Antibody Fv replacements against an archaeal methyltransferase small domain-containing protein

Target, a methyltransferase small domain-containing protein from a Euryarchaeota archaeon: MVFDLCAGNGILGLGALKIGSSSVVLVETDPERSRCSARNAEKMSEKVREIDTTWRQLGTHPVIQEIDEGSVIVATCHIDGPAVWTMNEAVVLMNPPFGTVIKGSDRAPIKAACAMKPRMIEIMHSRHATHLKSLVESGGYLVERRFNAEFDLPRQAEHHVSERSHTDVSVWRCVPQRSML

Starting Fv, with the heavy and light chains each numbered sequentially: VH: DVQLQESGPSLVKPSQTLSLTCSVTGDSVNTYSWSWIRKFPGNRLEYMGYVFNSRDIYYNPSLKSRISITRDTSKNQYYLDLNSVTTEDTATYYCANRSLRYWGQGTLVTVSA VL: DIVLTQSPATLSVTPGNSVSLSCRASQSVDDDLHWYQQKSHESPRLLIKYTSIRVSGIPSRFSGSGSGTDFTLSINSVETEDFGMYFCQQRYNDLWTFGGGTKLEIK

Computed backbone of the complex, before any changes:
Amino acid sequence: MVFDLCAGNGILGLGALKIGSSSVVLVETDPERSRCSARNAEKMSEKVREIDTTWRQLGTHPVIQEIDEGSVIVATCHIDGPAVWTMNEAVVLMNPPFGTVIKGSDRAPIKAACAMKPRMIEIMHSRHATHLKSLVESGGYLVERRFNAEFDLPRQAEHHVSERSHTDVSVWRCVPQRSML
Amino acid sequence: DVQLQESGPSLVKPSQTLSLTCSVTGDSVNTYSWSWIRKFPGNRLEYMGYVFNSRDIYYNPSLKSRISITRDTSKNQYYLDLNSVTTEDTATYYCANRSLRYWGQGTLVTVSA
Amino acid sequence: DIVLTQSPATLSVTPGNSVSLSCRASQSVDDDLHWYQQKSHESPRLLIKYTSIRVSGIPSRFSGSGSGTDFTLSINSVETEDFGMYFCQQRYNDLWTFGGGTKLEIK
Repeated sequence: MVFDLCAGNGILGLGALKIGSSSVVLVETDPERSRCSARNAEKMSEKVREIDTTWRQLGTHPVIQEIDEGSVIVATCHIDGPAVWTMNEAVVLMNPPFGTVIKGSDRAPIKAACAMKPRMIEIMHSRHATHLKSLVESGGYLVERRFNAEFDLPRQAEHHVSERSHTDVSVWRCVPQRSML
Repeated sequence: DVQLQESGPSLVKPSQTLSLTCSVTGDSVNTYSWSWIRKFPGNRLEYMGYVFNSRDIYYNPSLKSRISITRDTSKNQYYLDLNSVTTEDTATYYCANRSLRYWGQGTLVTVSA
Repeated sequence: DIVLTQSPATLSVTPGNSVSLSCRASQSVDDDLHWYQQKSHESPRLLIKYTSIRVSGIPSRFSGSGSGTDFTLSINSVETEDFGMYFCQQRYNDLWTFGGGTKLEIK
């Protein structure tokens, strides 16, 4: 199961479905972007559901708990704090705001992702975003790998593109720190 | 499987309000956006609008002053209200999900004095 | 409003032959063009979504093609159960519109 936090038009999460993920949850606060992601999902799945829920209730929502293979769930909600639920088997994908428009705007989504306690978080961000390491470490994660992002998706993710060149954007793969005693 | 069933009057007098109910089974009414469509005599289909929630509702502009689409999650139903009807509103009315994948059987409503 | 013009209005065919139904939009609708079948006394049935994506359970003899303003529904080797009305529908803008329909009938 993949969660696409700050999904926008759904490019990241739907890309994961296209390459073999069993199911995807697209989380987006803006109703217009959520409708766009739902339309994009309909091209790839016959099991698209649209839920109106809160971030606090998302992980325990019956549609999420009983998700079928090939499903896409479009959740229109605002990530307003740490998750009070966990999804240990999930992978989280995210393309948060880079902080070039609103400084520090990536902190709350990244903290929320860590609180879900997923098995992996992949963050599309500037390769110069040195604050990511300390931020994910404070949430119990470490940067395992960083590589240049190159996605062949149906639609572009325009709302997260910086004014810098494509070579300034990387995927930061984050995994849980080892067990704490 | 999602199943939809329209219910309501088959005859409405001009100037009255046409009120229809769509009963949803097999899924929750709050897990999709829900539509109303009508088919006029002569096979012309018209999309009337949809409801998702209080902030995400669409109405066909030709109907906007007369139409209301609402839902009741406790009954797993959604509704069409069409005010001030005329004989030109005589049609078969269908409920459907937003992607128009699941349709009700349709209900013929005649507007006549 | 985006007007969808379907042609021909009526198409007579002998079962076993193949047919193509045309839908033309008054302006580009990208790939946001969908096809429905409606038999007598039945509800519309979605066949093809987004120009060319066949819905689960629809026989492989149905296919869709086109882009922008010109769209085609093809039925390879028409069967007796295929006779009825066919409608195209666009969802490109906020006001979703249907074509006037093509009646597929036995020759």

Every structure and outcome here is computed, with nothing measured in a laboratory.

1. Q: Heavy Arg55 in CDR-H2 has no stable target contact, while light Tyr50 in CDR-L2 lies against target Glu42 and Lys43 and hydrogen-bonds to Glu42 and the Arg39 backbone. Do heavy p.Arg55Gly and light p.Tyr50Thr compromise predicted binding relative to the parent, the best design so far? A: Yes, severely, and the parent stays. The mutant cannot be placed reliably on the target. Threonine is probably too short to span the stretch of helix that tyrosine covers, though glycine could also loosen CDR-H2.

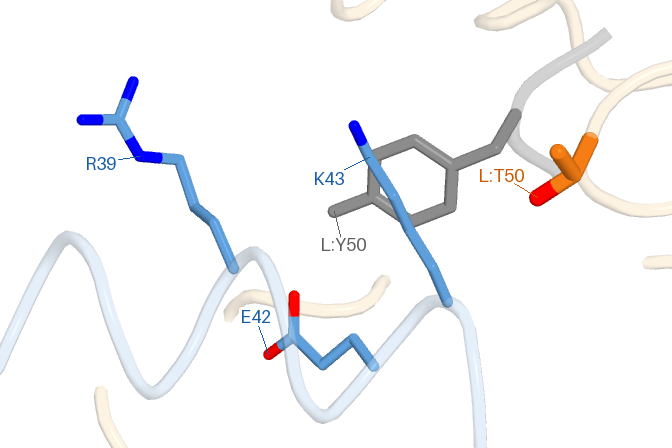
Light p.Tyr50Thr near target Arg39, Glu42 and Lys43, with the old side chain gray, the new one orange and target residues blue. Here and below, any dashes link polar atoms that lie close in one sampled model; a bond that most other predictions lack is treated as absent in the text.

2. Q: Heavy Tyr32 in CDR-H1 rests on Arg49 in a target strand, and light Tyr50 sits on the helix at Arg39, Glu42 and Lys43. Heavy p.Tyr32Ala with light p.Tyr50Gln: keep or toss? A: Toss; predicted binding is far worse. No dependable binding arrangement emerges. Aromatic rings offer broad surfaces to the long side chains of arginine and lysine, and losing two rings at once may remove too much support.

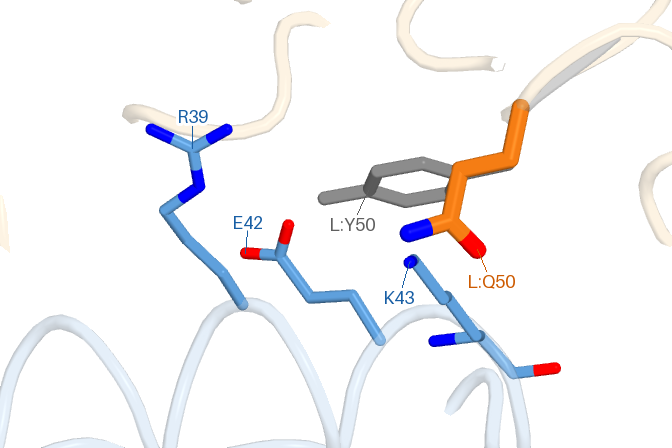
Light p.Tyr50Gln, overlaid on the parent's pose, with target Arg39, Glu42 and Lys43.

3. Q: Light Asp32 in CDR-L1 forms a salt bridge with target Arg39, and light Arg91 in CDR-L3 only grazes target Glu42. Do light p.Asp32Arg and p.Arg91His leave predicted binding intact? A: No, they impair it greatly and are dropped. The mutant's position on the target is uncertain. Turning an acid into a base beside Arg39 would exchange attraction for repulsion, a likely cause, although the histidine may contribute.

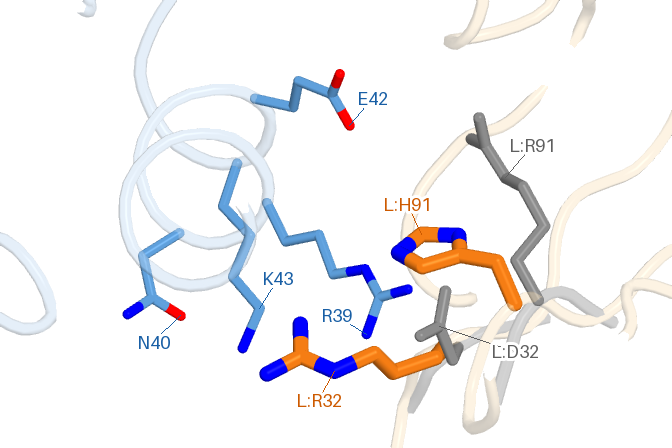
Light p.Asp32Arg and p.Arg91His with target Arg39, Asn40, Glu42 and Lys43.

4. Q: Heavy Asp56 in CDR-H2 lies against target Arg35 and pairs with its charge. Light framework residue Lys49 forms a salt bridge with target Glu46 and hydrogen-bonds to the backbones of Glu42 and Ser45. Do heavy p.Asp56His and light p.Lys49Glu compromise modelled binding? A: Yes, heavily, so neither is kept. No trustworthy complex is predicted. Histidine gives up the negative charge that suits Arg35, while glutamate would face an acidic patch and cannot donate hydrogen bonds to backbone carbonyls. Either could explain the loss.

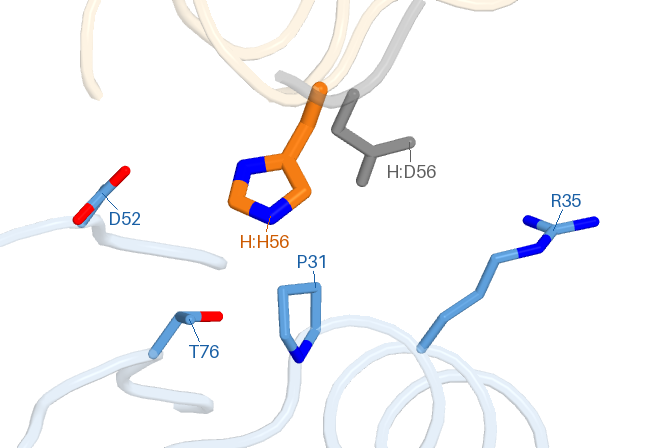
Heavy p.Asp56His with target Pro31, Arg35, Asp52 and Thr76.

5. Q: Light Arg54 in CDR-L2 just brushes Glu46 in a target loop. Light p.Arg54Ala: keep or toss? A: Either. Predicted binding is about the same, and the parent is retained. Alanine makes equally marginal contact with Glu46, which suggests that the arginine side chain does little at the interface.

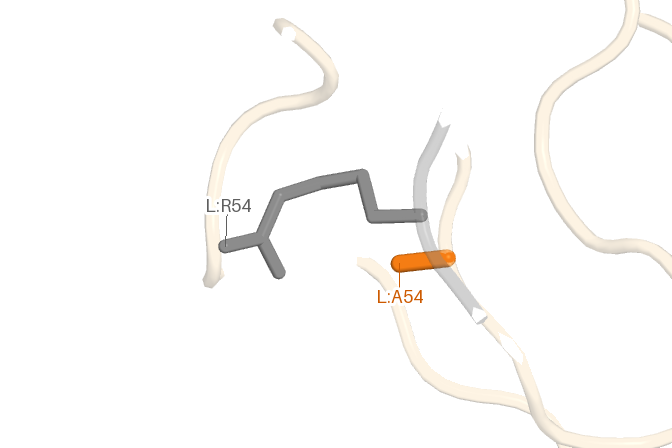
Light p.Arg54Ala, with no target residue near enough to be drawn.

6. Q: Light Ile53 in CDR-L2 leans on Lys43 in the target helix. Does light p.Ile53Val leave expected binding intact? A: No, it impairs it sharply, and isoleucine stays. The prediction settles on no reliable placement. Isoleucine's extra carbon may help it reach the hydrocarbon stem of Lys43, but that one contact hardly explains so large an effect.

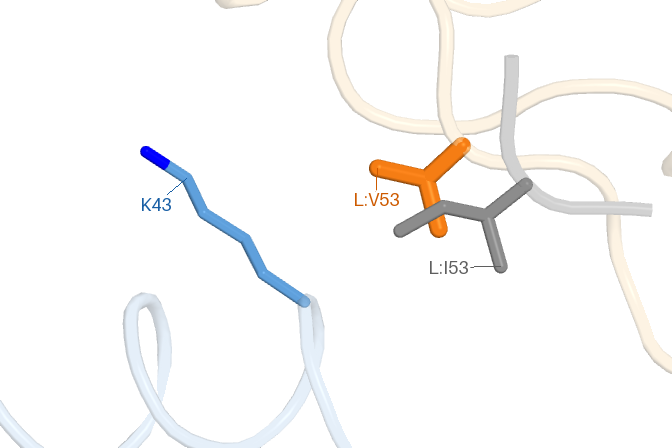
Light p.Ile53Val beside target Lys43.

7. Q: Heavy Tyr32 lies on target Arg49, whereas light Trp96 in CDR-L3 has no lasting contact with the target. Do heavy p.Tyr32Phe and light p.Trp96Tyr compromise predicted binding? A: No, they improve it, and this mutant becomes the parent. Phe32 still rests on Arg49, so the ring seems sufficient without its hydroxyl. Tyr96 remains out of steady contact, and light Tyr50 loses its hydrogen bond to the target Arg39 backbone. These contacts do not explain the gain, and neither replacement can be credited alone.

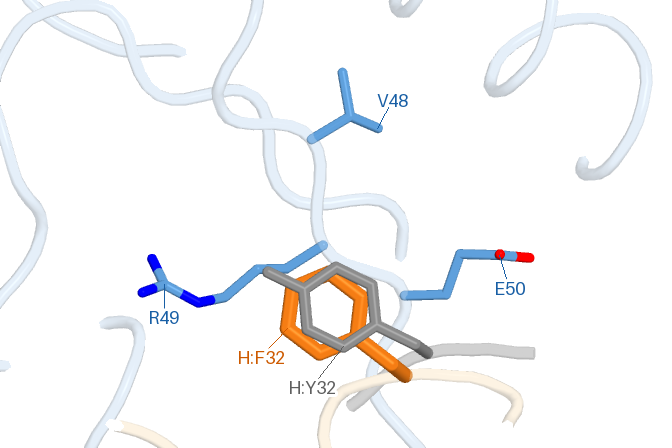
Heavy p.Tyr32Phe with target Val48, Arg49 and Glu50.

8. Q: Heavy Phe32 covers target Arg49, and heavy Ser99 in CDR-H3 scarcely reaches target Glu42. Heavy p.Phe32Tyr with p.Ser99Pro: keep or toss? A: Either. Computed binding is essentially level, so the parent stands. The restored tyrosine sits on Arg49, and proline now presses against Glu42. Both rings appear acceptable at position 32, though opposing effects of the two replacements could be cancelling.

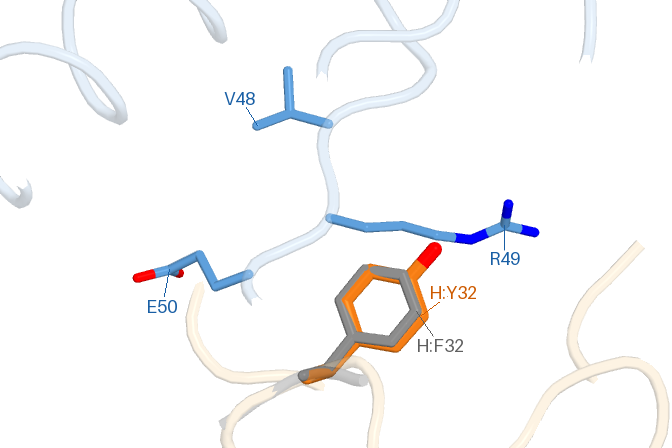
Heavy p.Phe32Tyr with target Val48, Arg49 and Glu50.

9. Q: Light Asp31 in CDR-L1 forms a salt bridge with target Lys43, the residue that light Ile53 also leans on. Do light p.Asp31Glu and p.Ile53Glu leave predicted binding intact? A: No, it falls steeply, and both are discarded. The mutant has no well-defined position on the target. Two glutamates near a lysine look complementary, but one lengthens an existing salt-bridge partner and the other removes a nonpolar surface. Together with the valine result, this hints that fit around Lys43 matters more than added charge.

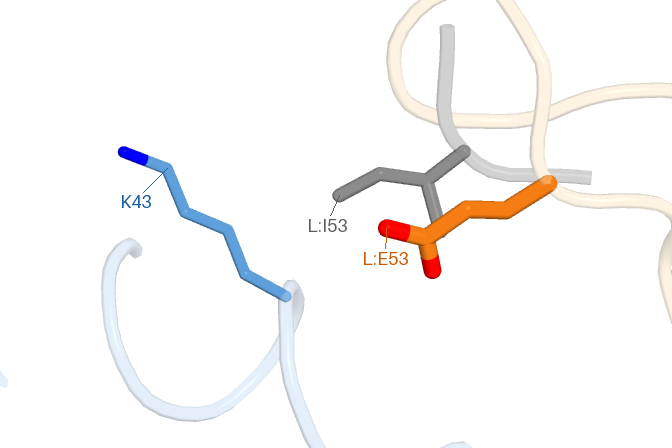
Light p.Ile53Glu beside target Lys43.

10. Q: The ring of heavy Phe32 sits against target Arg49. Does heavy p.Phe32Arg compromise modelled binding? A: Yes, plainly, and phenylalanine stays. Arg32 hydrogen-bonds to the target Val48 backbone and makes a main-chain hydrogen bond with Glu50, but it brings positive charge close to Arg49. Heavy Arg98 also ends up near target Arg39. Repulsion and the missing ring probably outweigh the new bonds.

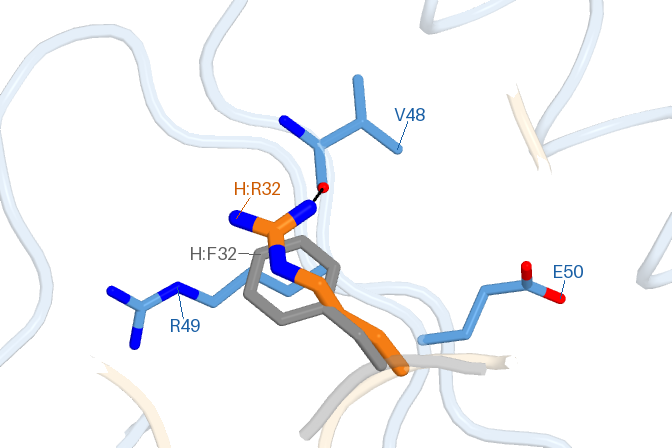
Heavy p.Phe32Arg with target Val48, Arg49 and Glu50.

11. Q: Heavy Phe52 in CDR-H2 lies across Glu50, Ile51 and Asp52 of the target strand, and heavy Ser99 skims target Glu42. Heavy p.Phe52Tyr with p.Ser99Asn: keep or toss? A: Toss; predicted binding worsens. Tyr52 still contacts Glu50 and Asp52 but exchanges packing on Ile51 for a hydrogen bond to its backbone. Asn99 rests against Glu42 and hydrogen-bonds to it. Meanwhile, heavy Arg101 and light Lys49 both lose salt bridges to target Glu46. The new polar contacts may shift the fit at a cost elsewhere.

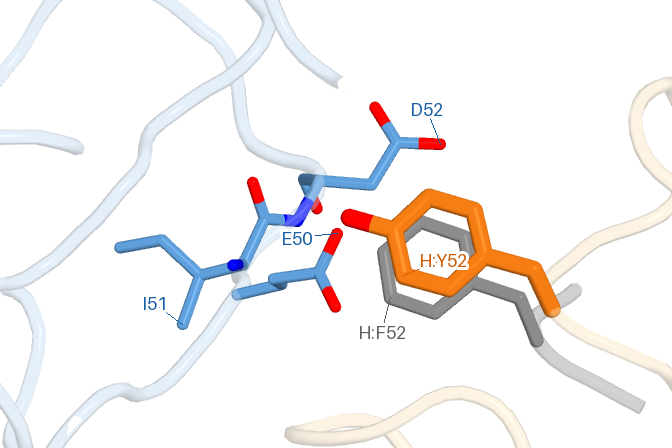
Heavy p.Phe52Tyr with target Glu50, Ile51 and Asp52.

12. Q: Heavy Phe52 spans target Glu50 to Asp52, and heavy Arg98 in CDR-H3 forms a salt bridge with Glu50. Do heavy p.Phe52Ile and p.Arg98Asn leave expected binding intact? A: No, they damage it badly, and the parent is unchanged. The complex cannot be modelled with confidence. Isoleucine lacks a flat face to lay along the strand, and asparagine is shorter than arginine and uncharged. Reduced coverage at either site could be responsible.

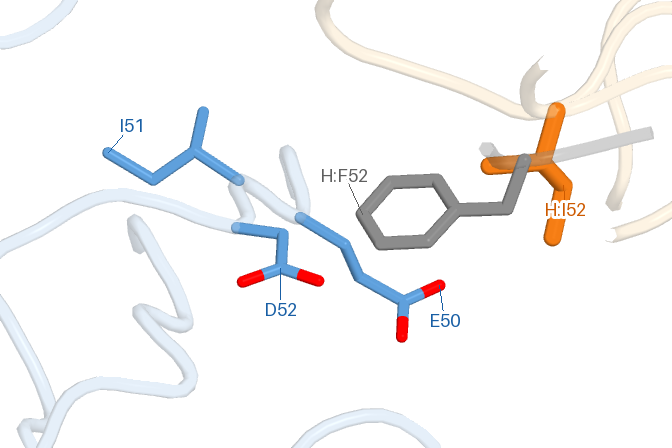
Heavy p.Phe52Ile with target Glu50, Ile51 and Asp52.

13. Q: Heavy Thr31 in CDR-H1 touches target Ile51 and Val63 and shares a main-chain hydrogen bond with Glu50. Does heavy p.Thr31Asn compromise predicted binding? A: No, it is an improvement and gives a new parent. Asn31 keeps the main-chain bond and the Ile51 contact, and it lies against Arg49 in place of Val63. Target Glu50 gains a main-chain bond from heavy Phe32 and a hydrogen bond from heavy Ser33, while heavy Arg98 adds a salt bridge to target Glu42. Asparagine, which does not branch next to the backbone as threonine does, may let the loop settle more closely along the strand.

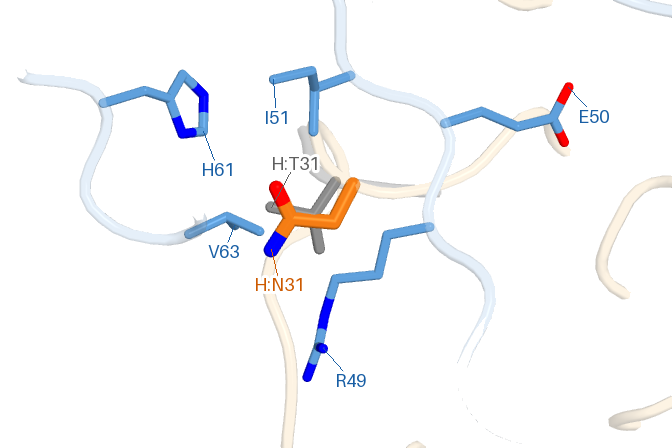
Heavy p.Thr31Asn with target Arg49, Glu50, Ile51, His61 and Val63.

14. Q: Heavy Ser33 in CDR-H1 hydrogen-bonds to target Glu50, and heavy Arg98 forms salt bridges with target Glu42 and Glu50. Heavy p.Ser33Thr with p.Arg98Tyr: keep or toss? A: Keep; predicted binding improves, and the mutant takes over as parent. Thr33 retains the Glu50 bond and both touches and hydrogen-bonds to target Arg35. Tyr98 lies against Arg35 and Arg39. Heavy Arg55 now meets target Pro31, and heavy Ser99 contacts and hydrogen-bonds to Glu42. The costs include both Arg98 salt bridges, those from heavy Arg71 to target Asp52 and light Lys49 to target Glu46, and light Tyr50's hydrogen bond to Glu42. Closer packing on the helix arginines, with one less positive charge beside them, plausibly outweighs these losses, though the credit belongs to the pair.

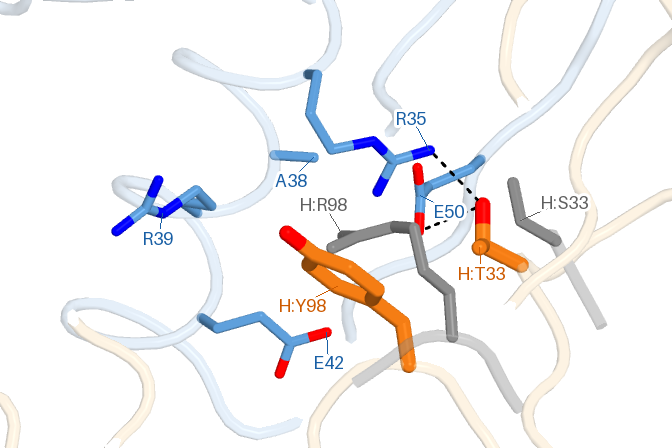
Heavy p.Arg98Tyr and p.Ser33Thr with target Arg35, Ala38, Arg39, Glu42 and Glu50.

15. Q: Light Arg54 still makes only glancing contact with target Glu46. Does light p.Arg54Gln leave computed binding intact? A: Yes, essentially untouched, and the parent is kept. Glutamine is just as peripheral to Glu46. As with alanine, the result suggests that neither charge nor length matters much here.

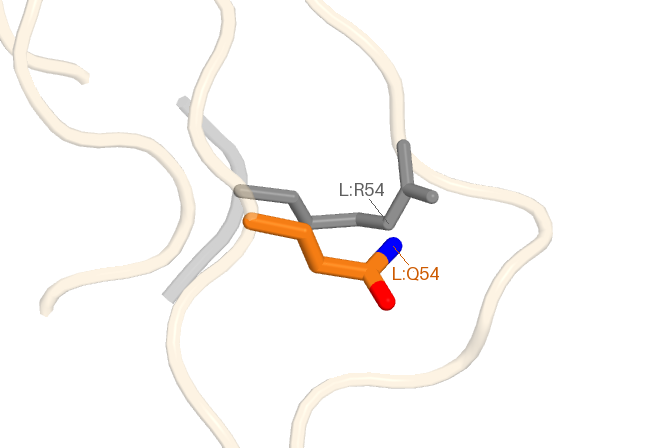
Light p.Arg54Gln, with no target residue close enough to appear.

16. Q: In the parent, light Tyr50 hydrogen-bonds to the target Arg39 backbone and rests on Lys43, which light Ile53 now only grazes. Do light p.Tyr50Ser and p.Ile53Glu compromise predicted binding? A: Yes, drastically, and they are not carried forward. No convincing placement is found. Serine probably cannot stand in for the ring on the helix. Every mutant lacking Tyr50 fares very poorly, but each carries a second replacement, and changing Ile53 can be damaging by itself.

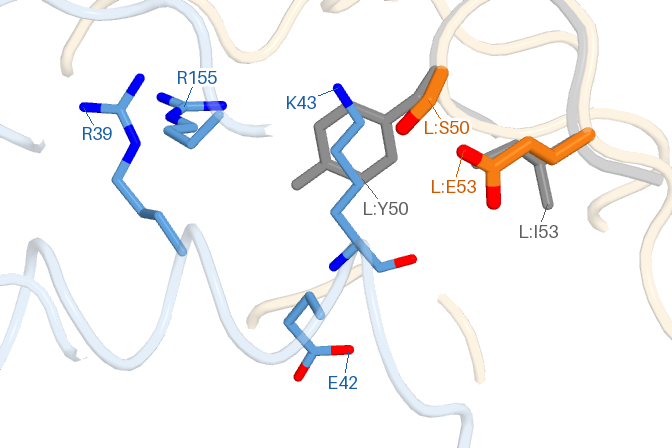
Light p.Tyr50Ser and p.Ile53Glu, superimposed on the parent's pose, with target Arg39, Glu42, Lys43 and Arg155.

The best design overall is mutant 14, which carries heavy p.Thr31Asn, p.Tyr32Phe, p.Ser33Thr and p.Arg98Tyr with light p.Trp96Tyr. It is predicted to bind far better than the starting Fv, through a confidently modelled interface.

Its sequence: VH: DVQLQESGPSLVKPSQTLSLTCSVTGDSVNNFTWSWIRKFPGNRLEYMGYVFNSRDIYYNPSLKSRISITRDTSKNQYYLDLNSVTTEDTATYYCANYSLRYWGQGTLVTVSA VL: DIVLTQSPATLSVTPGNSVSLSCRASQSVDDDLHWYQQKSHESPRLLIKYTSIRVSGIPSRFSGSGSGTDFTLSINSVETEDFGMYFCQQRYNDLYTFGGGTKLEIK

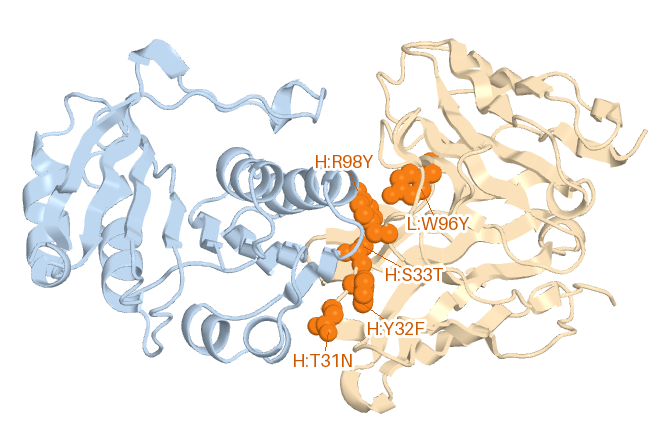
The whole final complex, with the target pale blue, the binder pale orange and side chains that differ from the start as orange spheres.

Along the target strand from Arg49 to Asp52, the predictions favor close main-chain pairing and aromatic cover. That means asparagine at heavy 31, phenylalanine or tyrosine at heavy 32, and phenylalanine at heavy 52. Heavy Asp27 pairs with target Arg49, and heavy Asn53 hydrogen-bonds to target Asp52.

On the target helix, they favor acids facing the basic residues: heavy Asp56 for Arg35, light Asp32 for Arg39 and light Asp31 for Lys43. Packing on those same residues comes from heavy Thr33 and Tyr98, favored as a pair, and from light Tyr50. Target Glu42 and Glu46 take hydrogen-bond donors and positive partners, namely heavy Ser99 and Arg101 and light Lys49 and Ser56. Light 54 tolerates both alanine and glutamine.

The predictions argue against placing like charges together, trading the contact rings for small or non-aromatic side chains, and altering light Ile53, although much of this evidence comes from paired replacements. They also caution against judging a design by its polar contacts alone, since mutants here can gain hydrogen bonds and fare worse, or give up salt bridges and fare better.